Designing a nanobody against ribosomal protein bS20

The target is small ribosomal subunit protein bS20 from an Alphaproteobacteria bacterium.

Target sequence: MADHKSALKRIRQTKVRTARNKDRISRIRTFIKKFISSLGSKDANATFKAAQSEIQRGVTKGVLHKNTAGRKISRLNKMLKASEVK

Starting nanobody, numbered sequentially like the target: QVQLVESGGGLVQAGGSLRLSCVVSGSTFSFDLMGWYRQAPGKQRELVAAILDDDDLVYVDSVKGRFTISKDNAKKTVYLQMNSLKPEDTADYFCNLMRLGGPVTAVWGQGTQVTVSS

Predicted complex (target, then binder):
Amino acid sequence: MADHKSALKRIRQTKVRTARNKDRISRIRTFIKKFISSLGSKDANATFKAAQSEIQRGVTKGVLHKNTAGRKISRLNKMLKASEVK
Amino acid sequence: QVQLVESGGGLVQAGGSLRLSCVVSGSTFSFDLMGWYRQAPGKQRELVAAILDDDDLVYVDSVKGRFTISKDNAKKTVYLQMNSLKPEDTADYFCNLMRLGGPVTAVWGQGTQVTVSS
Repeated sequence: MADHKSALKRIRQTKVRTARNKDRISRIRTFIKKFISSLGSKDANATFKAAQSEIQRGVTKGVLHKNTAGRKISRLNKMLKASEVK
Repeated sequence: QVQLVESGGGLVQAGGSLRLSCVVSGSTFSFDLMGWYRQAPGKQRELVAAILDDDDLVYVDSVKGRFTISKDNAKKTVYLQMNSLKPEDTADYFCNLMRLGGPVTAVWGQGTQVTVSS
């Protein structure tokens, strides 16, 4: 009998957690897009640091595994270096 | 070796339209970033628009709603449709393709000039 009530509670908690995770992921995406749109400008380093920080917060909040976050940050850094024109 | 050939630039009146093309040869058409950059006289080169490897699109704020980036995989071509052109859009426009897996590869075209007169 406890299975029914416990299952309903888990369903509700999963919905709240999924919504917060979606919002955090969407925020990370927004910061990544801001960085990409700033490539080649004087703001690129600042927006890189902001995107890196939001990705790292995704690890802290449990929405990203640290290895996934590391790959995302590495790709952004490669984009930054490749966009620098001498 | 990968080569990029830009075309479609020219002189146009404010409010007009141009479509830039970037034809890729010498490689498969698979990149992590496909983008258009521009450089106005006396300014640093800046990104205008890009297609990411998940086909997500990125635009600089000053061109949102006016410019559209697209690709044609069969023609190995990246396009920039530029509508409602303004004199401040005057620049050299450069195609850039990036492959980030393994060794980083970034390829630039020679550029195509866009001049918008009032």

All structures and binding effects described here are predicted by computation, and none has been measured.

What does A106S do in the binder's CDR3, where Ala106 only grazes target Ala82? The variant scores above the start and becomes the working design. Ser106 packs against Ala82 and hydrogen-bonds to its backbone, while binder Leu57 gains a backbone hydrogen bond to target Lys33. A small hydroxyl seems to suit this spot.

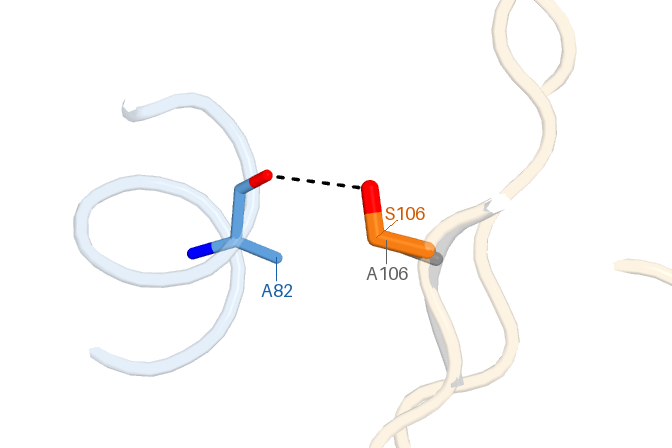
A106S beside target Ala82, with the old side chain gray, the new one orange and target residues blue. These views use one predicted model apiece and draw its polar contacts as dashes; a bond that most other predictions lack is treated as absent in the text.

How does D54E fare in CDR2, where Asp54 has no steady target contact? It ranks lower and is dropped. Glu54 finds no lasting partner either, and binder Leu57 loses its bond to target Lys33. The longer side chain may disturb the loop.

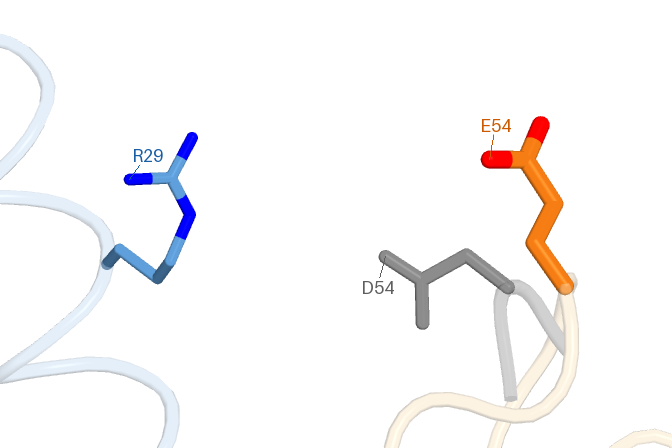
D54E, shown with target Arg29.

What about L100D, at a CDR3 leucine that packs on target Lys78 and Met79 and bonds to Lys78 through its backbone? Computed binding goes down sharply, and the mutation is discarded. No reliable pose emerges. Even beside a lysine, a short, charged group is probably a poor substitute for hydrophobic packing.

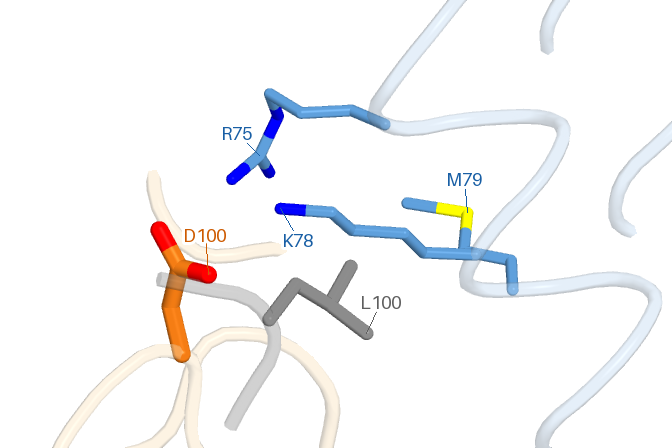
L100D laid onto the earlier design's pose, with target Arg75, Lys78 and Met79.

What follows from combining D32N, D53T and D56Q? Binder Asp32 in CDR1 and Asp53 in CDR2 form salt bridges with target Arg75, and Asp56 with Arg29 and Lys33. The predicted effect is negative, so the aspartates stay. Asn32 merely brushes Arg75, Thr53 has no steady contact, Gln56 only packs on Lys33, and binder Leu57 and Val58 lose their Lys33 contacts. Removing so much negative charge opposite a basic surface is the likely cost, though no single mutation can be blamed.

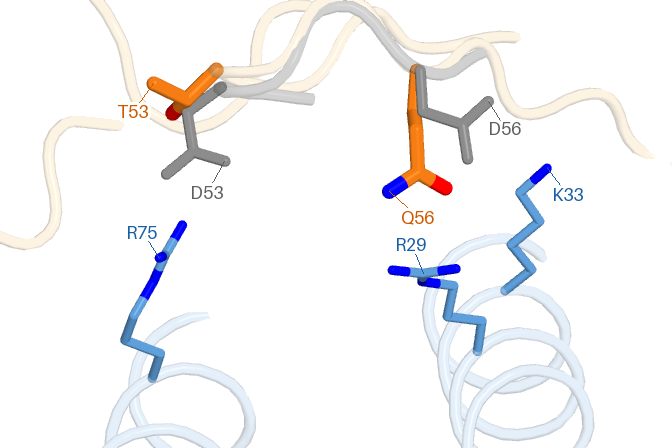
D56Q and D53T, with target Arg29, Lys33 and Arg75.

What happens with L33V, Y59S and S106G together? Binder Leu33 in CDR1 lightly touches target Ile36 and Met79, Tyr59 in CDR2 grazes Ser37, and Ser106 bonds to Ala82. The variant scores far below the working design and is set aside. It has no dependable pose. Each side chain shrinks, perhaps removing support for the loops, but the effects cannot be separated.

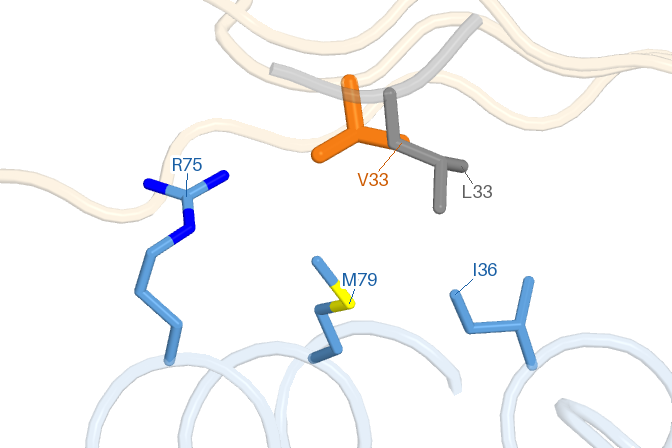
L33V, with target Ile36, Arg75 and Met79.

Does L57T matter, given that this CDR2 leucine meets target Lys33 through its backbone? The variant is superior by the score and becomes the working design. Thr57 keeps the hydrogen bond, while the binder loses packing from Arg45 to target Val85, Leu47 to Ile36 and Val60 to Ser37. These contacts do not explain the gain.

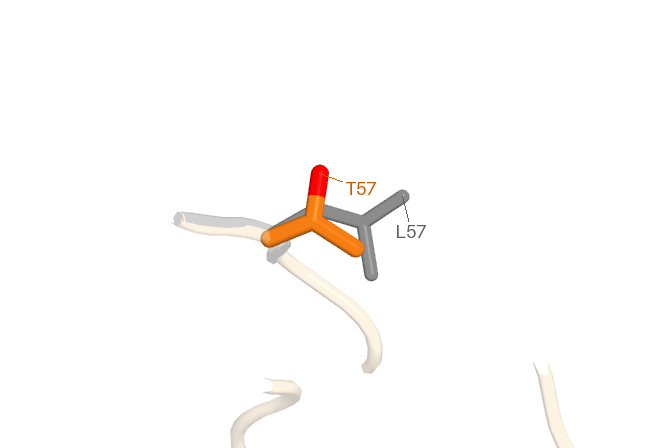
L57T, with no target residue close enough to draw.

And D55G, at a CDR2 aspartate with no steady target contact? The score is essentially unchanged, and Asp55 stays. Glycine makes no lasting contact either, suggesting that this charge contributes little.

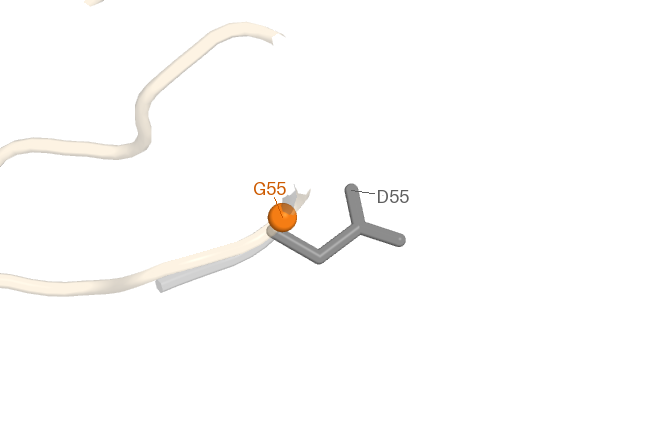
D55G, with no target residue near enough to show.

What comes of D56W, at the binder aspartate that pairs with target Arg29 and Lys33? It ranks lower and is not kept. Trp56 packs on Arg29, Ile32 and Lys33, and binder Val60 regains Ser37, but the salt bridges and the Thr57 hydrogen bond disappear. Aromatic packing apparently fails to replace an acid between basic residues.

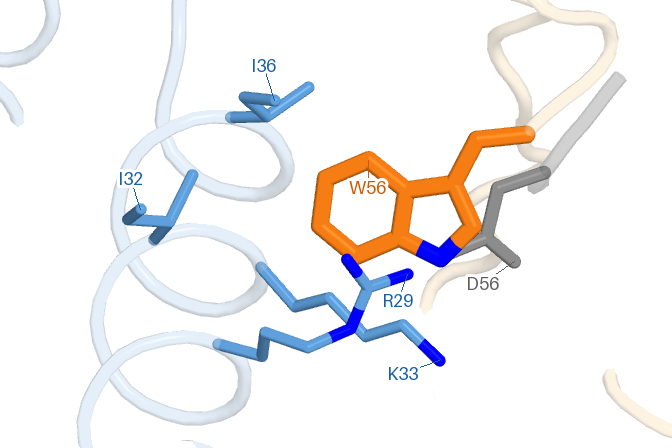
D56W, with target Arg29, Ile32, Lys33 and Ile36.

How does the design respond to Y59R, where binder Tyr59 just reaches target Ser37? Computed binding holds about level, so tyrosine remains. Arg59 touches Ser37 just as lightly, probably leaving little for its different chemistry to affect.

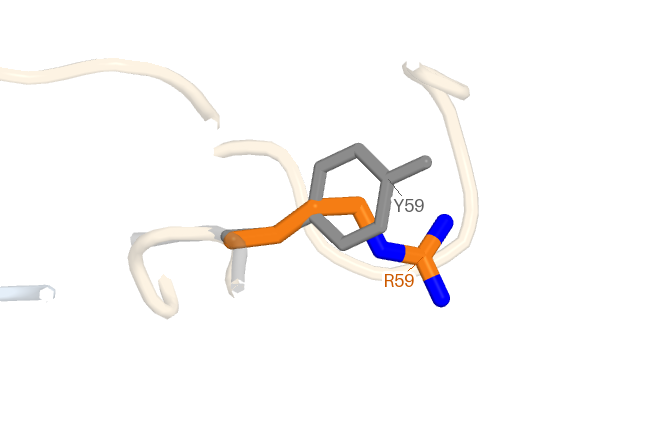
Y59R, with no target residue within drawing range.

What does M98A do to a CDR3 position that packs on target Ala82 and Ser83? Computed binding goes up, and this becomes the working design. Ala98 hardly touches Ala82, but new packing appears elsewhere: binder Leu33 on target Met79, Tyr37 on Ser83 and Arg45 on Val85. Removing bulk may let the target helix settle closer to the nanobody.

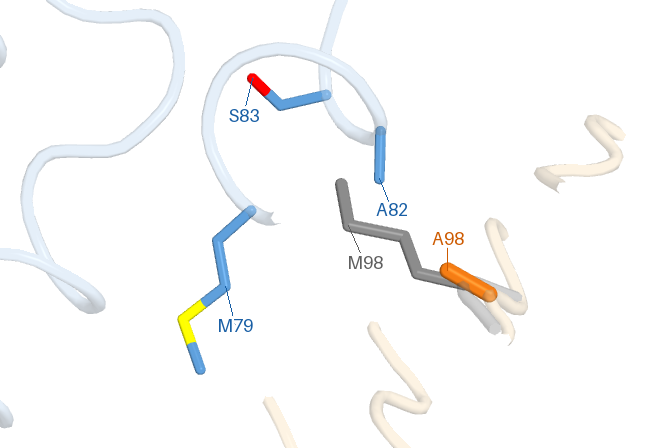
M98A, with target Met79, Ala82 and Ser83.

What is the effect of D53Y, at the binder aspartate paired with target Arg75? The variant is inferior by the score and is dropped. Tyr53 packs on Arg75 without the salt bridge. Binder Gln44 gains a hydrogen bond to the backbone of target Lys42, but Asp54 loses a salt bridge it has by now formed with Arg29, and Thr57 loses its bond to Lys33. The lost charge and a displaced CDR2 may both contribute.

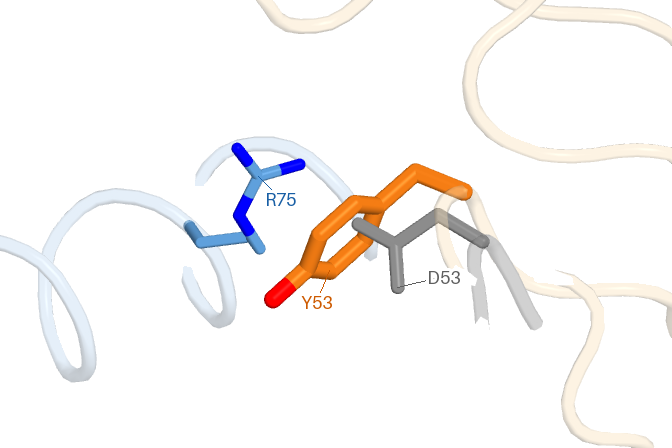
D53Y, with target Arg75.

What if S106A returns the binder serine that bonds to target Ala82 to alanine? The ranking barely moves, and serine stays. Ala106 still packs on Ala82, and binder Asn96 now hydrogen-bonds to that residue's backbone. This substitute bond may explain why the hydroxyl matters less than it did earlier.

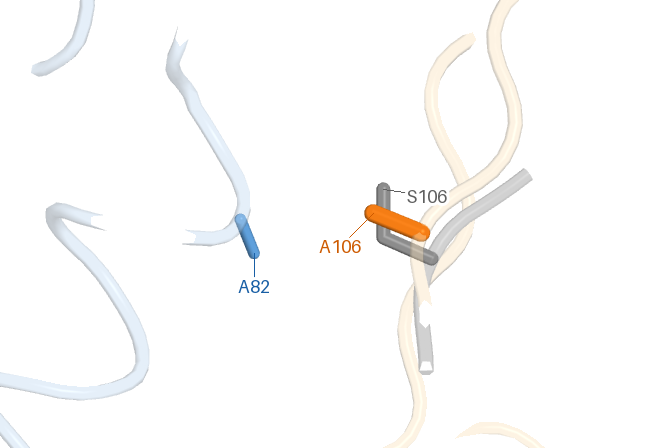
S106A, with target Ala82.

How does D54S fare, now that binder Asp54 pairs with target Arg29? The predicted effect is neutral, and Asp54 is retained. Ser54 has no steady contact. Binder Leu52 also loses its packing on target Ile36, Asp56 its salt bridge with Lys33, and Thr57 its hydrogen bond. The contacts do not account for the level result, which cautions against treating any of them as essential.

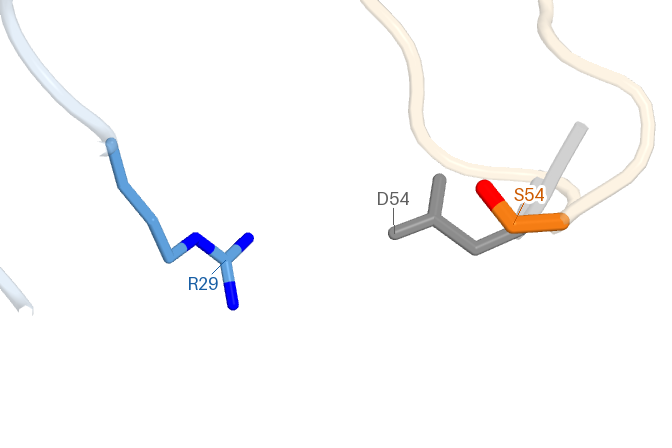
D54S, with target Arg29.

What about A98K, where the binder's alanine only skims target Ala82? It ranks far lower and is rejected. The nanobody takes a different pose, with Lys98 packing on target Lys81 and hydrogen-bonding to the backbone of Glu84. A long, charged side chain probably cannot fit where trimming methionine helped.

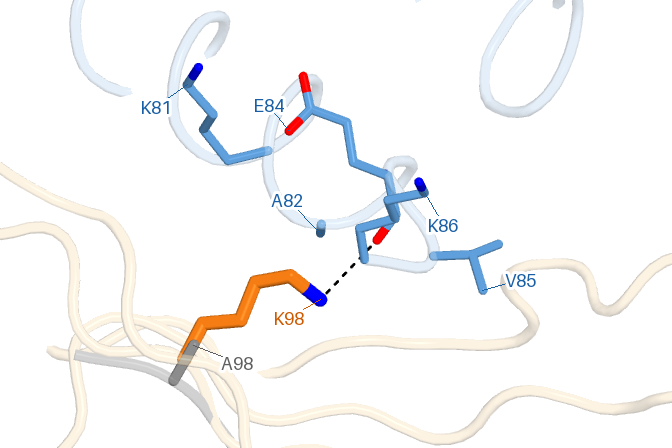
A98K with the old binder laid onto the new pose, showing target Lys81, Ala82, Glu84, Val85 and Lys86.

What do L52Q, V58A and G102S do together? In CDR2, Leu52 packs on target Ile36, and Val58 on Lys33, Ile36 and Ser37, while Gly102 in CDR3 bonds to Lys78 through its backbone. The predicted effect is positive, and all three enter the working design. Gln52 hydrogen-bonds to Arg75, Ala58 still packs on Ile36, and Ser102 only brushes Lys78. Binder Tyr59 gains a backbone hydrogen bond to Ser37, while Asp54 loses its salt bridge. A polar partner for Arg75 and a closer fit against the Ile36 helix are plausible reasons, but neither is tested alone.

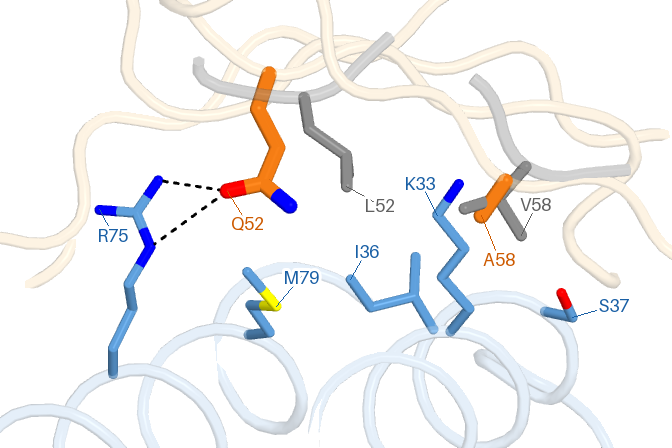
V58A and L52Q, with target Lys33, Ile36, Ser37, Arg75 and Met79.

How do Q52K, L100V and G101R work as a set? Binder Gln52 bonds to target Arg75, Leu100 packs on Arg75, Lys78 and Met79, and Gly101 grazes Lys78. The variant scores well below the working design, a large drop, and is abandoned. Lys52 loses the hydrogen bond and only skims Ile36 and Met79. Val100 keeps the packing but not leucine's backbone bond to Lys78, and Arg101 scarcely touches Lys78. The salt bridge with Arg75 shifts from binder Asp53 to Asp32. Added positive charge beside a basic helix is a likely cause, although valine may share the blame.

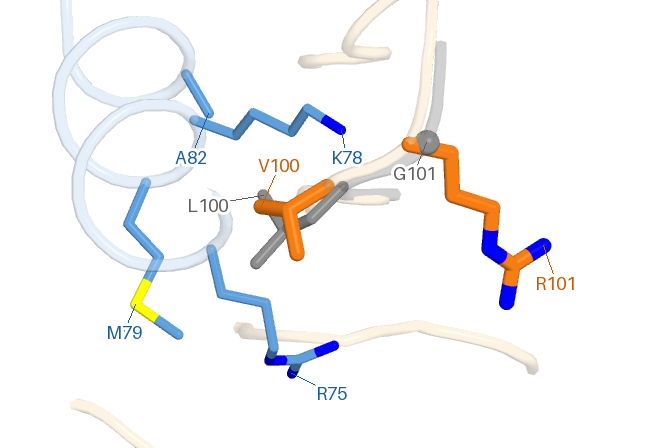
L100V and G101R, with target Arg75, Lys78, Met79 and Ala82.

What does D32S change, with binder Asp32 now holding target Arg75 by a backbone hydrogen bond? It scores about the same, so Asp32 stays. Ser32 makes the same bond, which presumably depends little on the side chain.

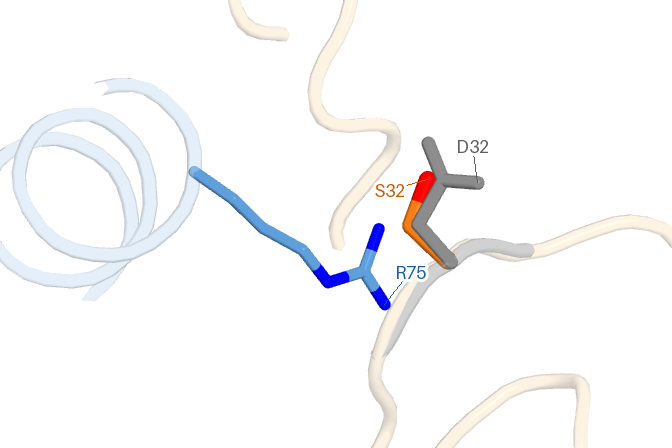
D32S, with target Arg75.

And L33P, at the neighboring CDR1 leucine that packs on target Met79? Computed binding goes down steeply, and leucine is kept. The variant yields no trustworthy pose. Proline shortens the hydrophobic side chain and constrains the backbone, either of which could upset this loop.

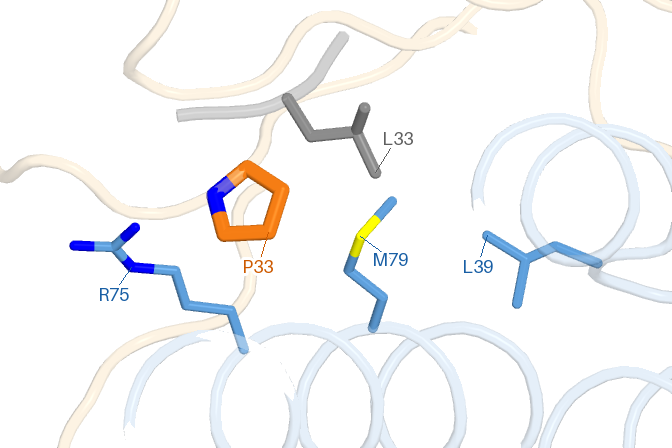
L33P, with target Leu39, Arg75 and Met79.

What results from T57S, where binder Thr57 bonds to target Lys33 through its backbone? The two rank about equally, and threonine remains. Ser57 preserves the bond, though binder Asp53 loses its salt bridge with Arg75 and Tyr59 its bond to Ser37. Either small hydroxyl side chain appears acceptable, and the lost contacts carry no evident cost here.

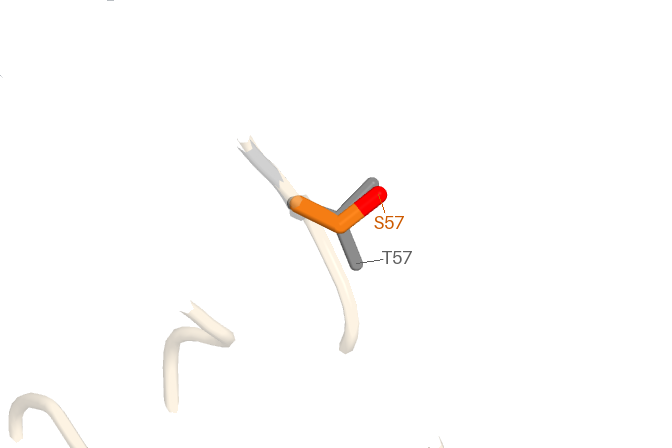
T57S, with no target residue close enough to draw.

The best design overall carries L52Q, L57T, V58A, M98A, G102S and A106S. It ranks far above the start, and its interface is predicted with confidence.

Final sequence: QVQLVESGGGLVQAGGSLRLSCVVSGSTFSFDLMGWYRQAPGKQRELVAAIQDDDDTAYVDSVKGRFTISKDNAKKTVYLQMNSLKPEDTADYFCNLARLGSPVTSVWGQGTQVTVSS

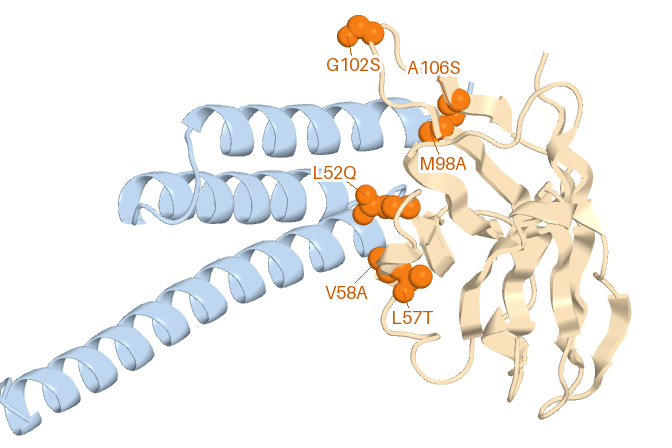
The final complex, with the target pale blue, the binder pale orange and side chains that differ from the start as orange spheres.

The predictions favor a binder that combines hydrophobic packing on the target's helices with acidic and polar groups facing their basic residues. Binder Leu100 covers target Arg75, Lys78 and Met79, Leu33 also meets Met79, and Val104 lies against Lys78, Lys81 and Ala82. Near Ala82, small side chains are preferred: alanine at binder position 98, and serine or alanine at 106. The framework extends the interface, with Tyr37 and Leu47 on target Leu39, and Trp108 at Ser83 and Glu84.

In CDR2, the predictions favor keeping Asp53 opposite target Arg75 and Asp56 opposite Lys33, although individual salt bridges can lapse without penalty. Threonine or serine suits position 57, and Gln52 and Ala58 are supported as part of a group with Ser102. Binder positions 32, 55 and 59 each tolerate a quite different side chain. The changes to avoid, by these predictions, are aromatics in place of Asp53 or Asp56, glutamate at 54, aspartate at 100, lysine at 98, proline at 33 and, probably, extra positive charge near target Arg75 and Lys78.